Tuning a nanobody against a Deinococcus UspA domain-containing protein

The target is a UspA domain-containing protein from Deinococcus: MLKTVLVPVDDDPCSEHCVQYAFDLARLLGSQVVILHVATCADGLDRGKTILERLGHGGRFPARMLLIQHPSVPEAVLKVIEKHKADLLLLGRCAGDAFTVREGIREKLLEQSPIPVQVVPIQMKTRPSYLDRFQTGV

The starting nanobody is: DVQLVESGGGVVQPGGSLRLSCVASGYTVSSLWMGWYRQAPGKEREKVAHIWPDGYISYADSAKGRFTISRDESKNTVYLQMNSLRPEDTAAYYCRAYVFPEPSLYWGQGTLVTVSS

Backbone model:
């Protein structure tokens, strides 16, 4: 059933966590891992290549690496799901996940994915305190 | 059990410079995925810069050419050199560490940067 696990990545270490989780899961299930980076413009292609080289070569087992250029990250992910017959989409959830990928991208993928989505959490041991102080909820 | 302590924030005029420091304890900074993030009140937290254990560095577009992340292993410290500061750089700046293999995120308490005339 779960033959292909899709992992969209960026340069955040949550992506490293998601990739490691994907390999652990794929080893248990006998699944293939596809690691995807979406460059939203041509300027991002070199950065995307570097991201994929560093994330994909840390593991013992090769994953399929996919770099595509597309102005919309959620549309690109959905197209890859269809083209590569992905069975599971893994998305990271880190503190501040809304900054580069934008919180809206995760929400759109959760809403529109034709396949199961698993959010891969990371434990937050401490949290930033200045905004709590400004909000007087200390 | 990583502890991160930021310092170096303050009030500067536009065009000015600041150097932020993040002193880590519990782990060697070269074994951690370290980064700087910032957040203004009422806004989303955003990446500023990352440094990976192998030395790979990534910047947000807003920081490229103006900010430099670096680390000093002898002081177990990660720095953010901020040049050509603008009012939109006003924010609380946070150091973040990602620990592996038991994946965890650690945040510092933050240091405030205000850029105003």
């Amino acid at each position: 059933m779960l033959k292909t696990v899709l992992v969209p990545v960026d340069d955040d270490p949550c992506s490293e966590h998601c990739v490691q989780y994907a390999f652990d899961l794929a080893r248990l299930l006998g699944s293939q891992v596809v690691i995807l980076h979406v460059a939203t413009c041509a300027d991002g292609l070199d950065r995307g290549k570097t991201i994929l080289e560093r994330l994909g070569h840390g593991g013992r087992f090769p994953a399929r690496m996919l770099l595509i250029q597309h102005p919309s990250v959620p549309e690109a992910v959905l197209k890859v799901i269809e083209k590569h017959k992905a069975d599971l989409l893994l998305l990271g959830r880190c503190a501040g996940d809304a900054f580069t990928v934008r919180e809206g991208i995760r929400e759109k993928l959760l809403e529109q994915s034709p396949i199961p989505v698993q959010v891969v959490p990371i434990q937050m041991k401490t949290r930033p305190s200045y905004l709590d102080r400004f909000q007087t909820g200390v | 059990d990583v502890q991160l302590v930021e310092s170096g924030g303050g009030v500067v005029q536009p065009g000015g410079s600041l150097r932020l420091s993040c002193v880590a304890s519990g782990y060697t900074v070269s074994s951690l995925w370290m980064g700087w993030y910032r957040q203004a009140p009422g806004k989303e937290r955003e990446k500023v810069a990352h440094i990976w254990p192998d030395g790979y560095i990534s910047y947000a577009d807003s920081a490229k050419g103006r900010f430099t992340i670096s680390r000093d292993e002898s002081k177990n410290t990660v720095y953010l050199q901020m040049n050509s500061l603008r009012p939109e750089d006003t924010a609380a700046y946070y150091c973040r560490a990602y620990v592996f293999p038991e994946p965890s995120l650690y945040w510092g308490q933050g240091t405030l940067v205000t850029v105003s005339s």

The site spans the target's Asp11 and Asp12 loop, the helix beginning at Pro13, a second helix carrying Thr50 and Arg54, the loop around Cys94, and the stretch from Ile122 to Phe134. The nanobody covers it with all three CDRs and part of its framework. Numbering is sequential along each chain, with no antibody scheme. All structures here are models, and every binding outcome is a prediction computed from them, with nothing measured. Each candidate changes the parent, the best nanobody so far.

Changing tyrosine 106 to methionine in CDR3 is predicted to be deleterious. The tyrosine lies against target Lys125, and a flexible methionine may support that long side chain less well than a ring. The candidate cannot be placed reliably, so its contacts are unknown.

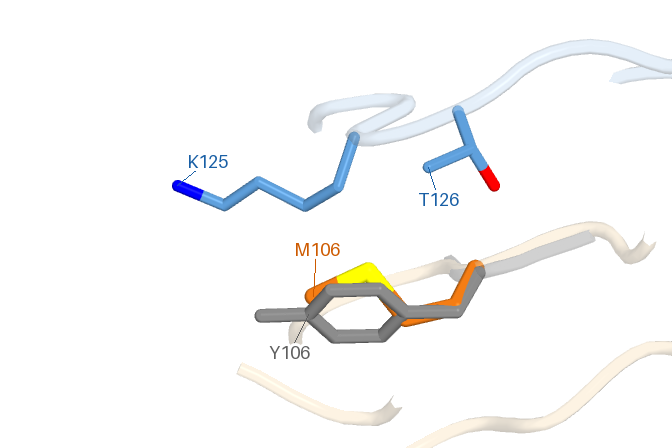
Tyrosine 106 to methionine, overlaid on the parent's pose near target Lys125 and Thr126, with the old side chain gray, the new orange and target residues blue. Here and below, any dashes link polar atoms that lie close in one sampled model; the discussion ignores those that don't recur across predictions.

Tyrosine 56 to leucine, together with proline 103 to leucine, underperforms in silico. In the parent, Tyr56 of CDR2 rests on target Thr50 and Arg54, while Pro103 of CDR3 meets target His17 and Ile122. The new pose is uncertain, and neither change can be blamed alone.

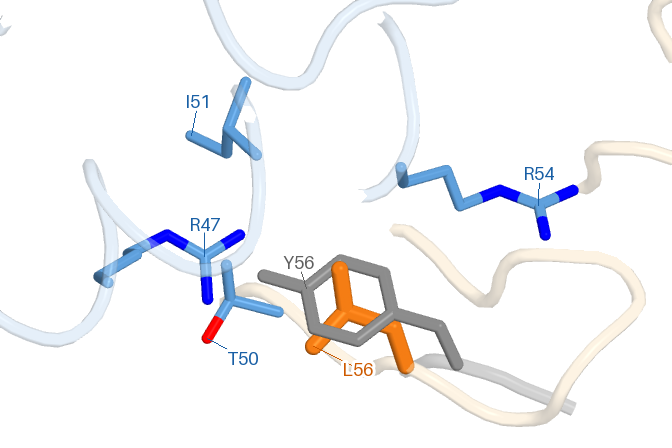
Tyrosine 56 to leucine beside target Thr50, Ile51 and Arg54.

Pairing tryptophan 33 to phenylalanine with proline 103 to tyrosine is predicted to diminish binding. Trp33 of CDR1 touches target Pro13 and Glu16, on the helix that the binder's Pro103 also reaches. Both changes could disturb that fit, but there is no dependable model to show how.

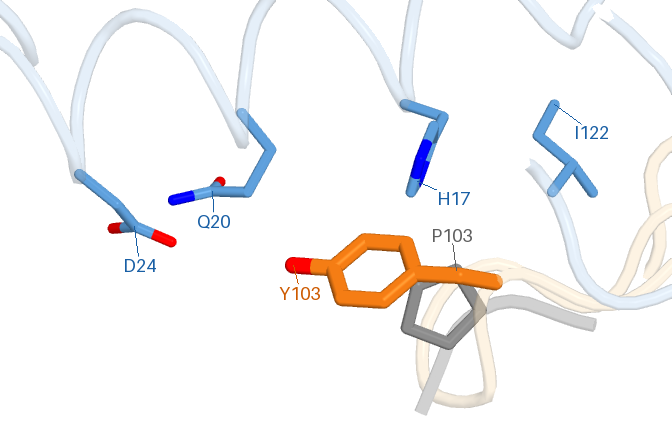
Proline 103 to tyrosine near target His17, Gln20 and Ile122.

The candidate with tyrosine 56 to tryptophan and serine 104 to proline underperforms in silico. One change enlarges the ring facing target Thr50 and Arg54, and the other replaces a CDR3 residue touching target Lys125. Proline might strain the neighboring backbone pairing, although the pose is unresolved and the effects are inseparable.

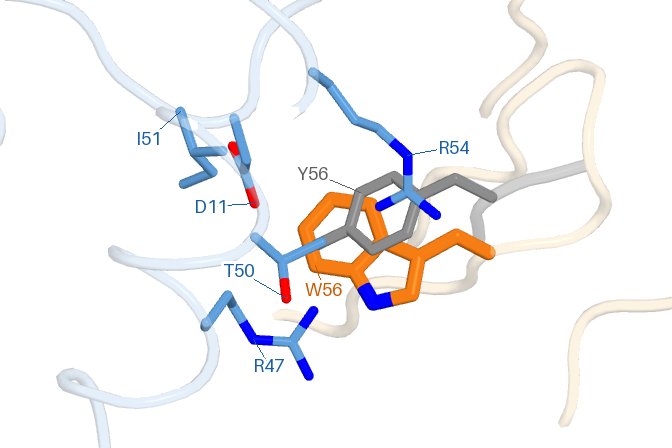
Tyrosine 56 to tryptophan near target Asp11, Thr50 and Arg54.

Tyrosine 106 to asparagine is predicted to be strongly deleterious. No trustworthy pose emerges, but a short amide faring so poorly, after methionine's smaller loss, suggests that target Lys125 prefers a broad surface to lie against.

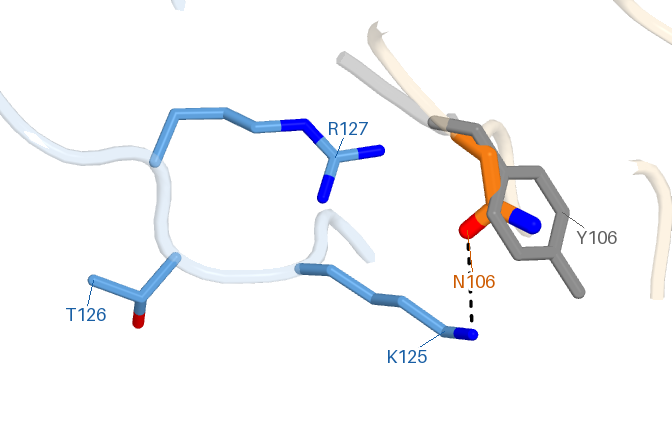
Tyrosine 106 to asparagine beside target Lys125, Thr126 and Arg127.

In CDR2, histidine 50 to threonine is predicted to diminish binding. The histidine hydrogen-bonds to the backbone of target Asp11 and touches Asp12. Threonine may be too short to reach this acidic loop, though its placement is uncertain.

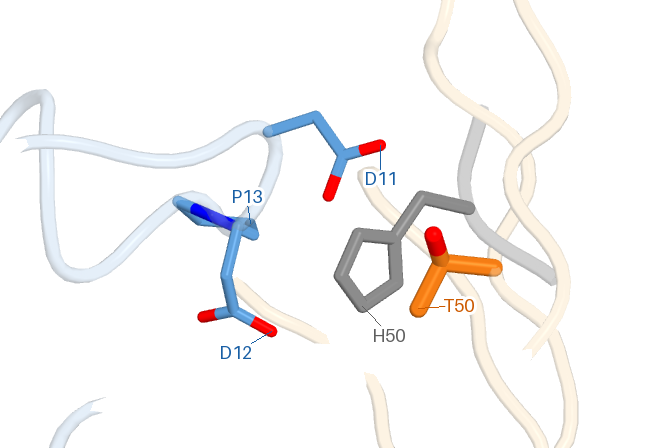
Histidine 50 to threonine facing target Asp11, Asp12 and Pro13.

Serine 58 to glycine, combined with leucine 105 to glutamate, is predicted to boost binding, and this candidate becomes the parent. In CDR3, Leu105 sits against target Cys94 and Ile122 and pairs its backbone with Gln123 and Lys125. Glutamate keeps the pairing, lies along target Cys94, Ala95 and Met124, and adds hydrogen bonds to the backbone of Ala95 and Gly96. Exposed backbone amides are natural partners for a carboxylate. In CDR2, Gly58 gives up serine's hydrogen bond to target Asp11, while the binder's His50 gains one and its Lys47 trades a salt bridge with that aspartate for a bond to its backbone. This comparison cannot divide the credit between the changes.

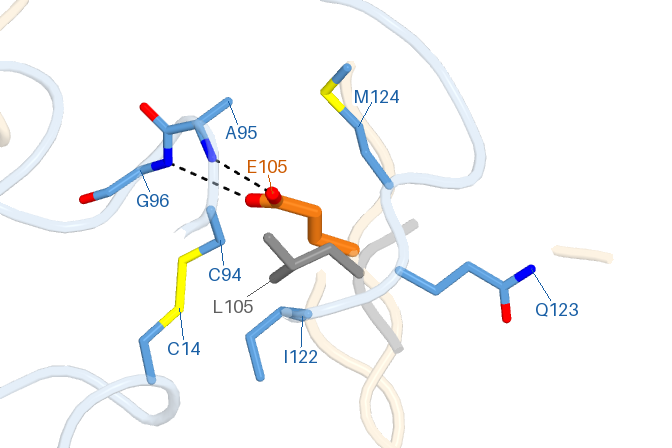
Leucine 105 to glutamate among target Cys94, Ala95, Gly96 and Met124.

Proline 103 to tyrosine, with glutamate 105 back to leucine, underperforms badly in silico. Tyr103 leaves the proline's spot on target His17 and Ile122 for Pro13 and Glu16, hydrogen-bonding to the latter. Leu105 loses the bonds to target Ala95, Gly96 and Gln123. The nanobody shifts, and its Arg96 switches salt bridges from target Asp12 to Asp97, so the cost may be spread across the interface.

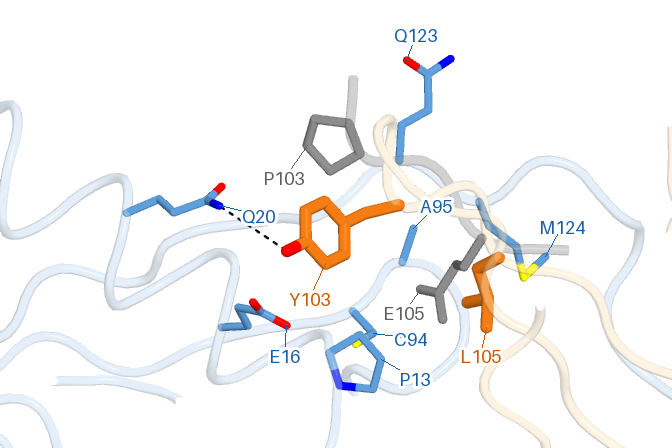
Proline 103 to tyrosine and glutamate 105 to leucine, with target Pro13, Glu16, Ala95 and Met124.

Glutamate 105 to asparagine is predicted to be deleterious. Backbone pairing with target Gln123 and Lys125 survives, but the contacts with Cys94, Ala95, Gly96 and Met124 disappear. The shorter, neutral side chain apparently cannot hold the loop.

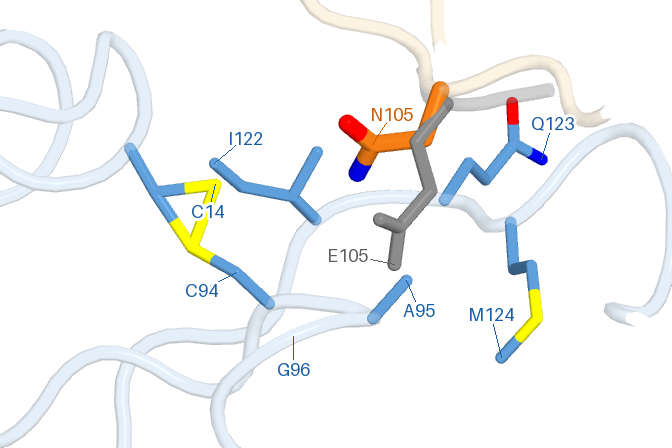
Glutamate 105 to asparagine near target Cys94, Ala95, Gly96 and Gln123.

On its own, tyrosine 56 to tryptophan is predicted to be roughly neutral, and the parent keeps tyrosine. The indole retains target Thr50 and Arg54 and also reaches Asp11 and Ile51, but the wider contact brings no clear advantage.

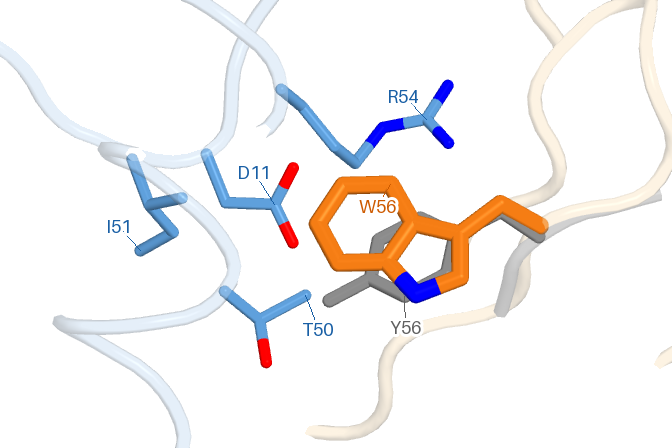
Tyrosine 56 to tryptophan against target Asp11, Thr50, Ile51 and Arg54.

Changing glutamate 105 to aspartate is predicted to diminish binding. Aspartate touches target Ile122 and extends the backbone pairing to Thr126, yet loses glutamate's bonds to Ala95 and Gly96. Since the charge is unchanged, reach is probably what matters.

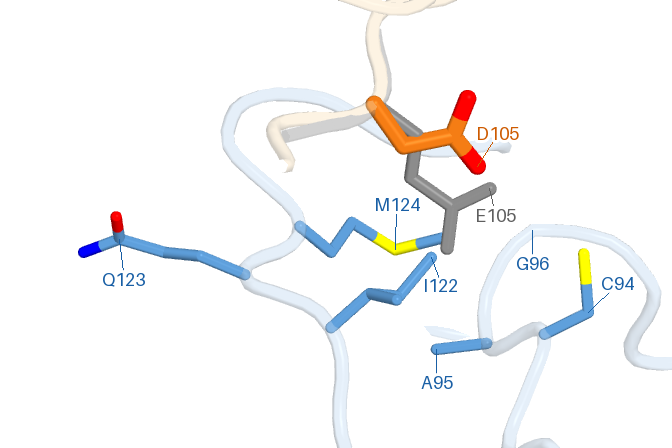
Glutamate 105 to aspartate near target Ala95, Gly96 and Ile122.

Glutamate 105 to tyrosine underperforms by a wide margin in silico. The complex has no convincing arrangement to inspect. Plausibly the bulky ring fits poorly between target Cys94 and Met124, and it offers the loop no carboxylate.

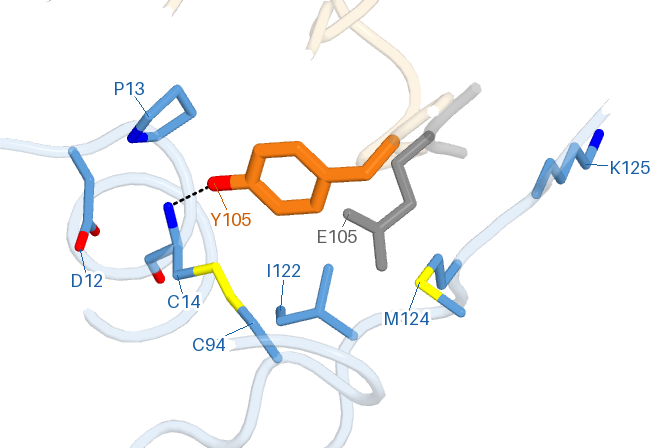
Glutamate 105 to tyrosine with target Cys14, Cys94, Ile122 and Met124.

Tryptophan 33 to phenylalanine, this time alone, is predicted to be beneficial and is carried forward. Either ring rests on target Pro13, so the contacts do not explain the gain. The earlier loss involving this change came with Tyr103 and a different parent, a reminder that a pair says little about either member.

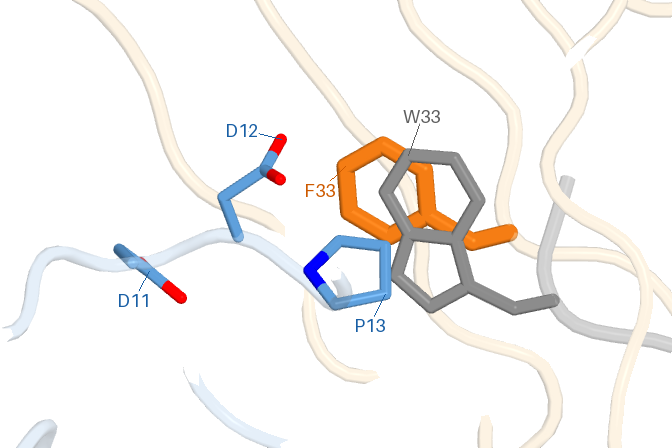
Tryptophan 33 to phenylalanine beside target Asp11, Asp12 and Pro13.

Together, tyrosine 98 to proline and serine 104 to glutamate are predicted to diminish binding sharply. In the parent's CDR3, Tyr98 covers target Pro13, Cys14 and Ile122, and Ser104 touches target Lys125. Proline may distort the base of the loop, but the candidate's pose is unreliable and the glutamate could also contribute.

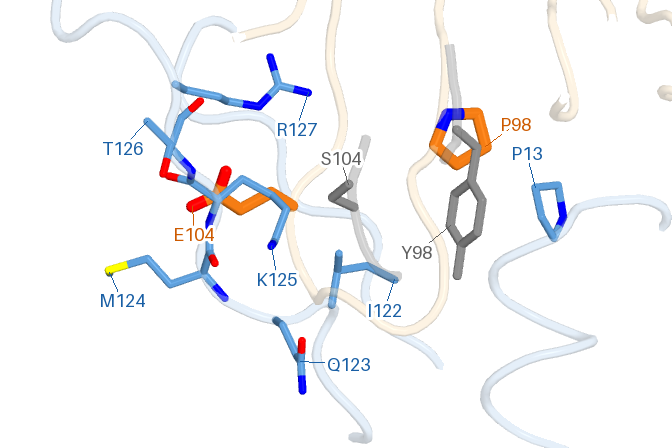
Tyrosine 98 to proline and serine 104 to glutamate, overlaid on the parent's pose near target Pro13, Ile122 and Lys125.

Returning glutamate 105 to leucine as a single change underperforms in silico. Leucine nestles among target Cys14, Cys94, Ile122 and Met124 and pairs with the backbone of Gln123 and Lys125, but forfeits the hydrogen bonds to Ala95 and Gly96. This isolates position 105 and suggests that those bonds outweigh extra hydrophobic contact.

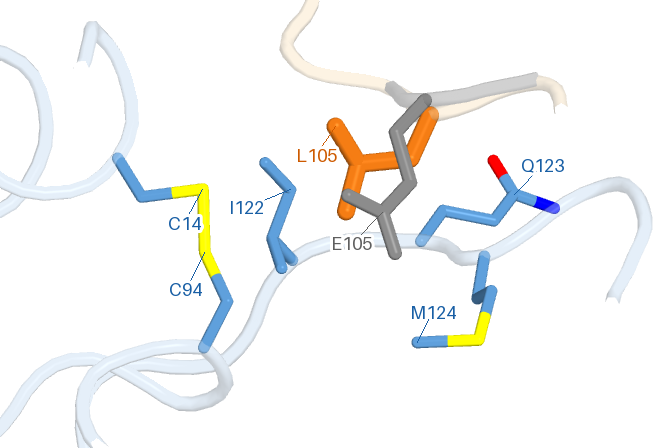
Glutamate 105 to leucine, with the parent overlaid on the new pose, near target Cys14, Cys94, Ile122 and Met124.

Tyrosine 98 to valine outperforms the parent in silico and is kept. Valine still touches target Pro13 while letting go of Cys14 and Ile122. Lost contacts do not explain an improvement, though a compact, branched side chain may let the base of CDR3 settle more comfortably.

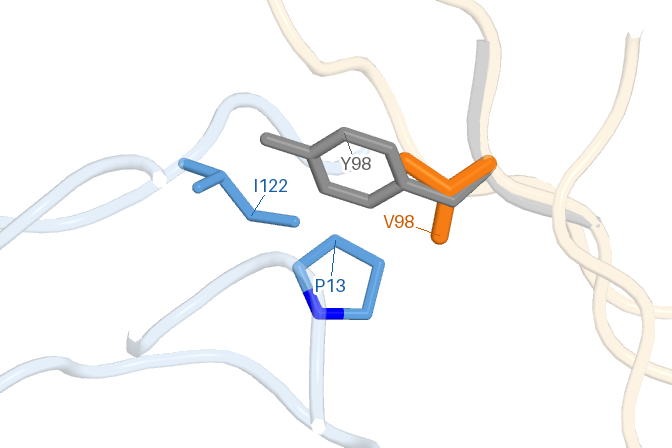
Tyrosine 98 to valine, with the parent overlaid on the new pose, beside target Pro13 and Ile122.

That candidate is the best overall. Carrying Phe33, Gly58, Val98 and Glu105, it has a confidently modeled interface and is predicted to bind far better than the starting nanobody.

Its sequence is: DVQLVESGGGVVQPGGSLRLSCVASGYTVSSLFMGWYRQAPGKEREKVAHIWPDGYIGYADSAKGRFTISRDESKNTVYLQMNSLRPEDTAAYYCRAVVFPEPSEYWGQGTLVTVSS

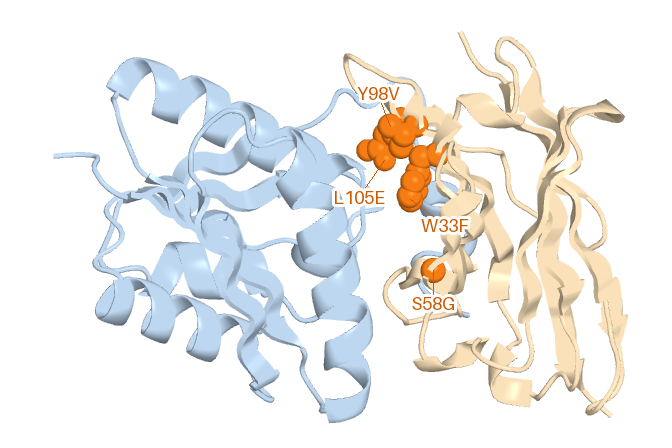
The whole final complex, with the target pale blue, the nanobody pale orange and the side chains that differ from the start as orange spheres.

For this target, the predictions favor a CDR3 that pairs its backbone with target Gln123 and Lys125 while a glutamate at binder position 105 reaches the backbone around target Ala95. Aspartate, asparagine, leucine and especially tyrosine all fare worse there. Against target Pro13 they favor hydrophobic side chains of moderate size, phenylalanine at 33 and valine at 98. They also favor tyrosine at 106 against target Lys125 and histidine at 50 beside target Asp11, and accept either tyrosine or tryptophan at 56. The binder's Gly58 is never tested alone.

The final model also includes salt bridges from binder Lys47 and Arg96 to target Asp12 and from binder Asp54 to target Arg54, with framework Trp107 lying against target Ala95, Gly96, Arg127 and Pro128, though none of these binder positions is varied. Finally, the predictions disfavor replacing the binder's Pro103 or introducing proline at 98 or 104, with the caution that these changes appear only in pairs.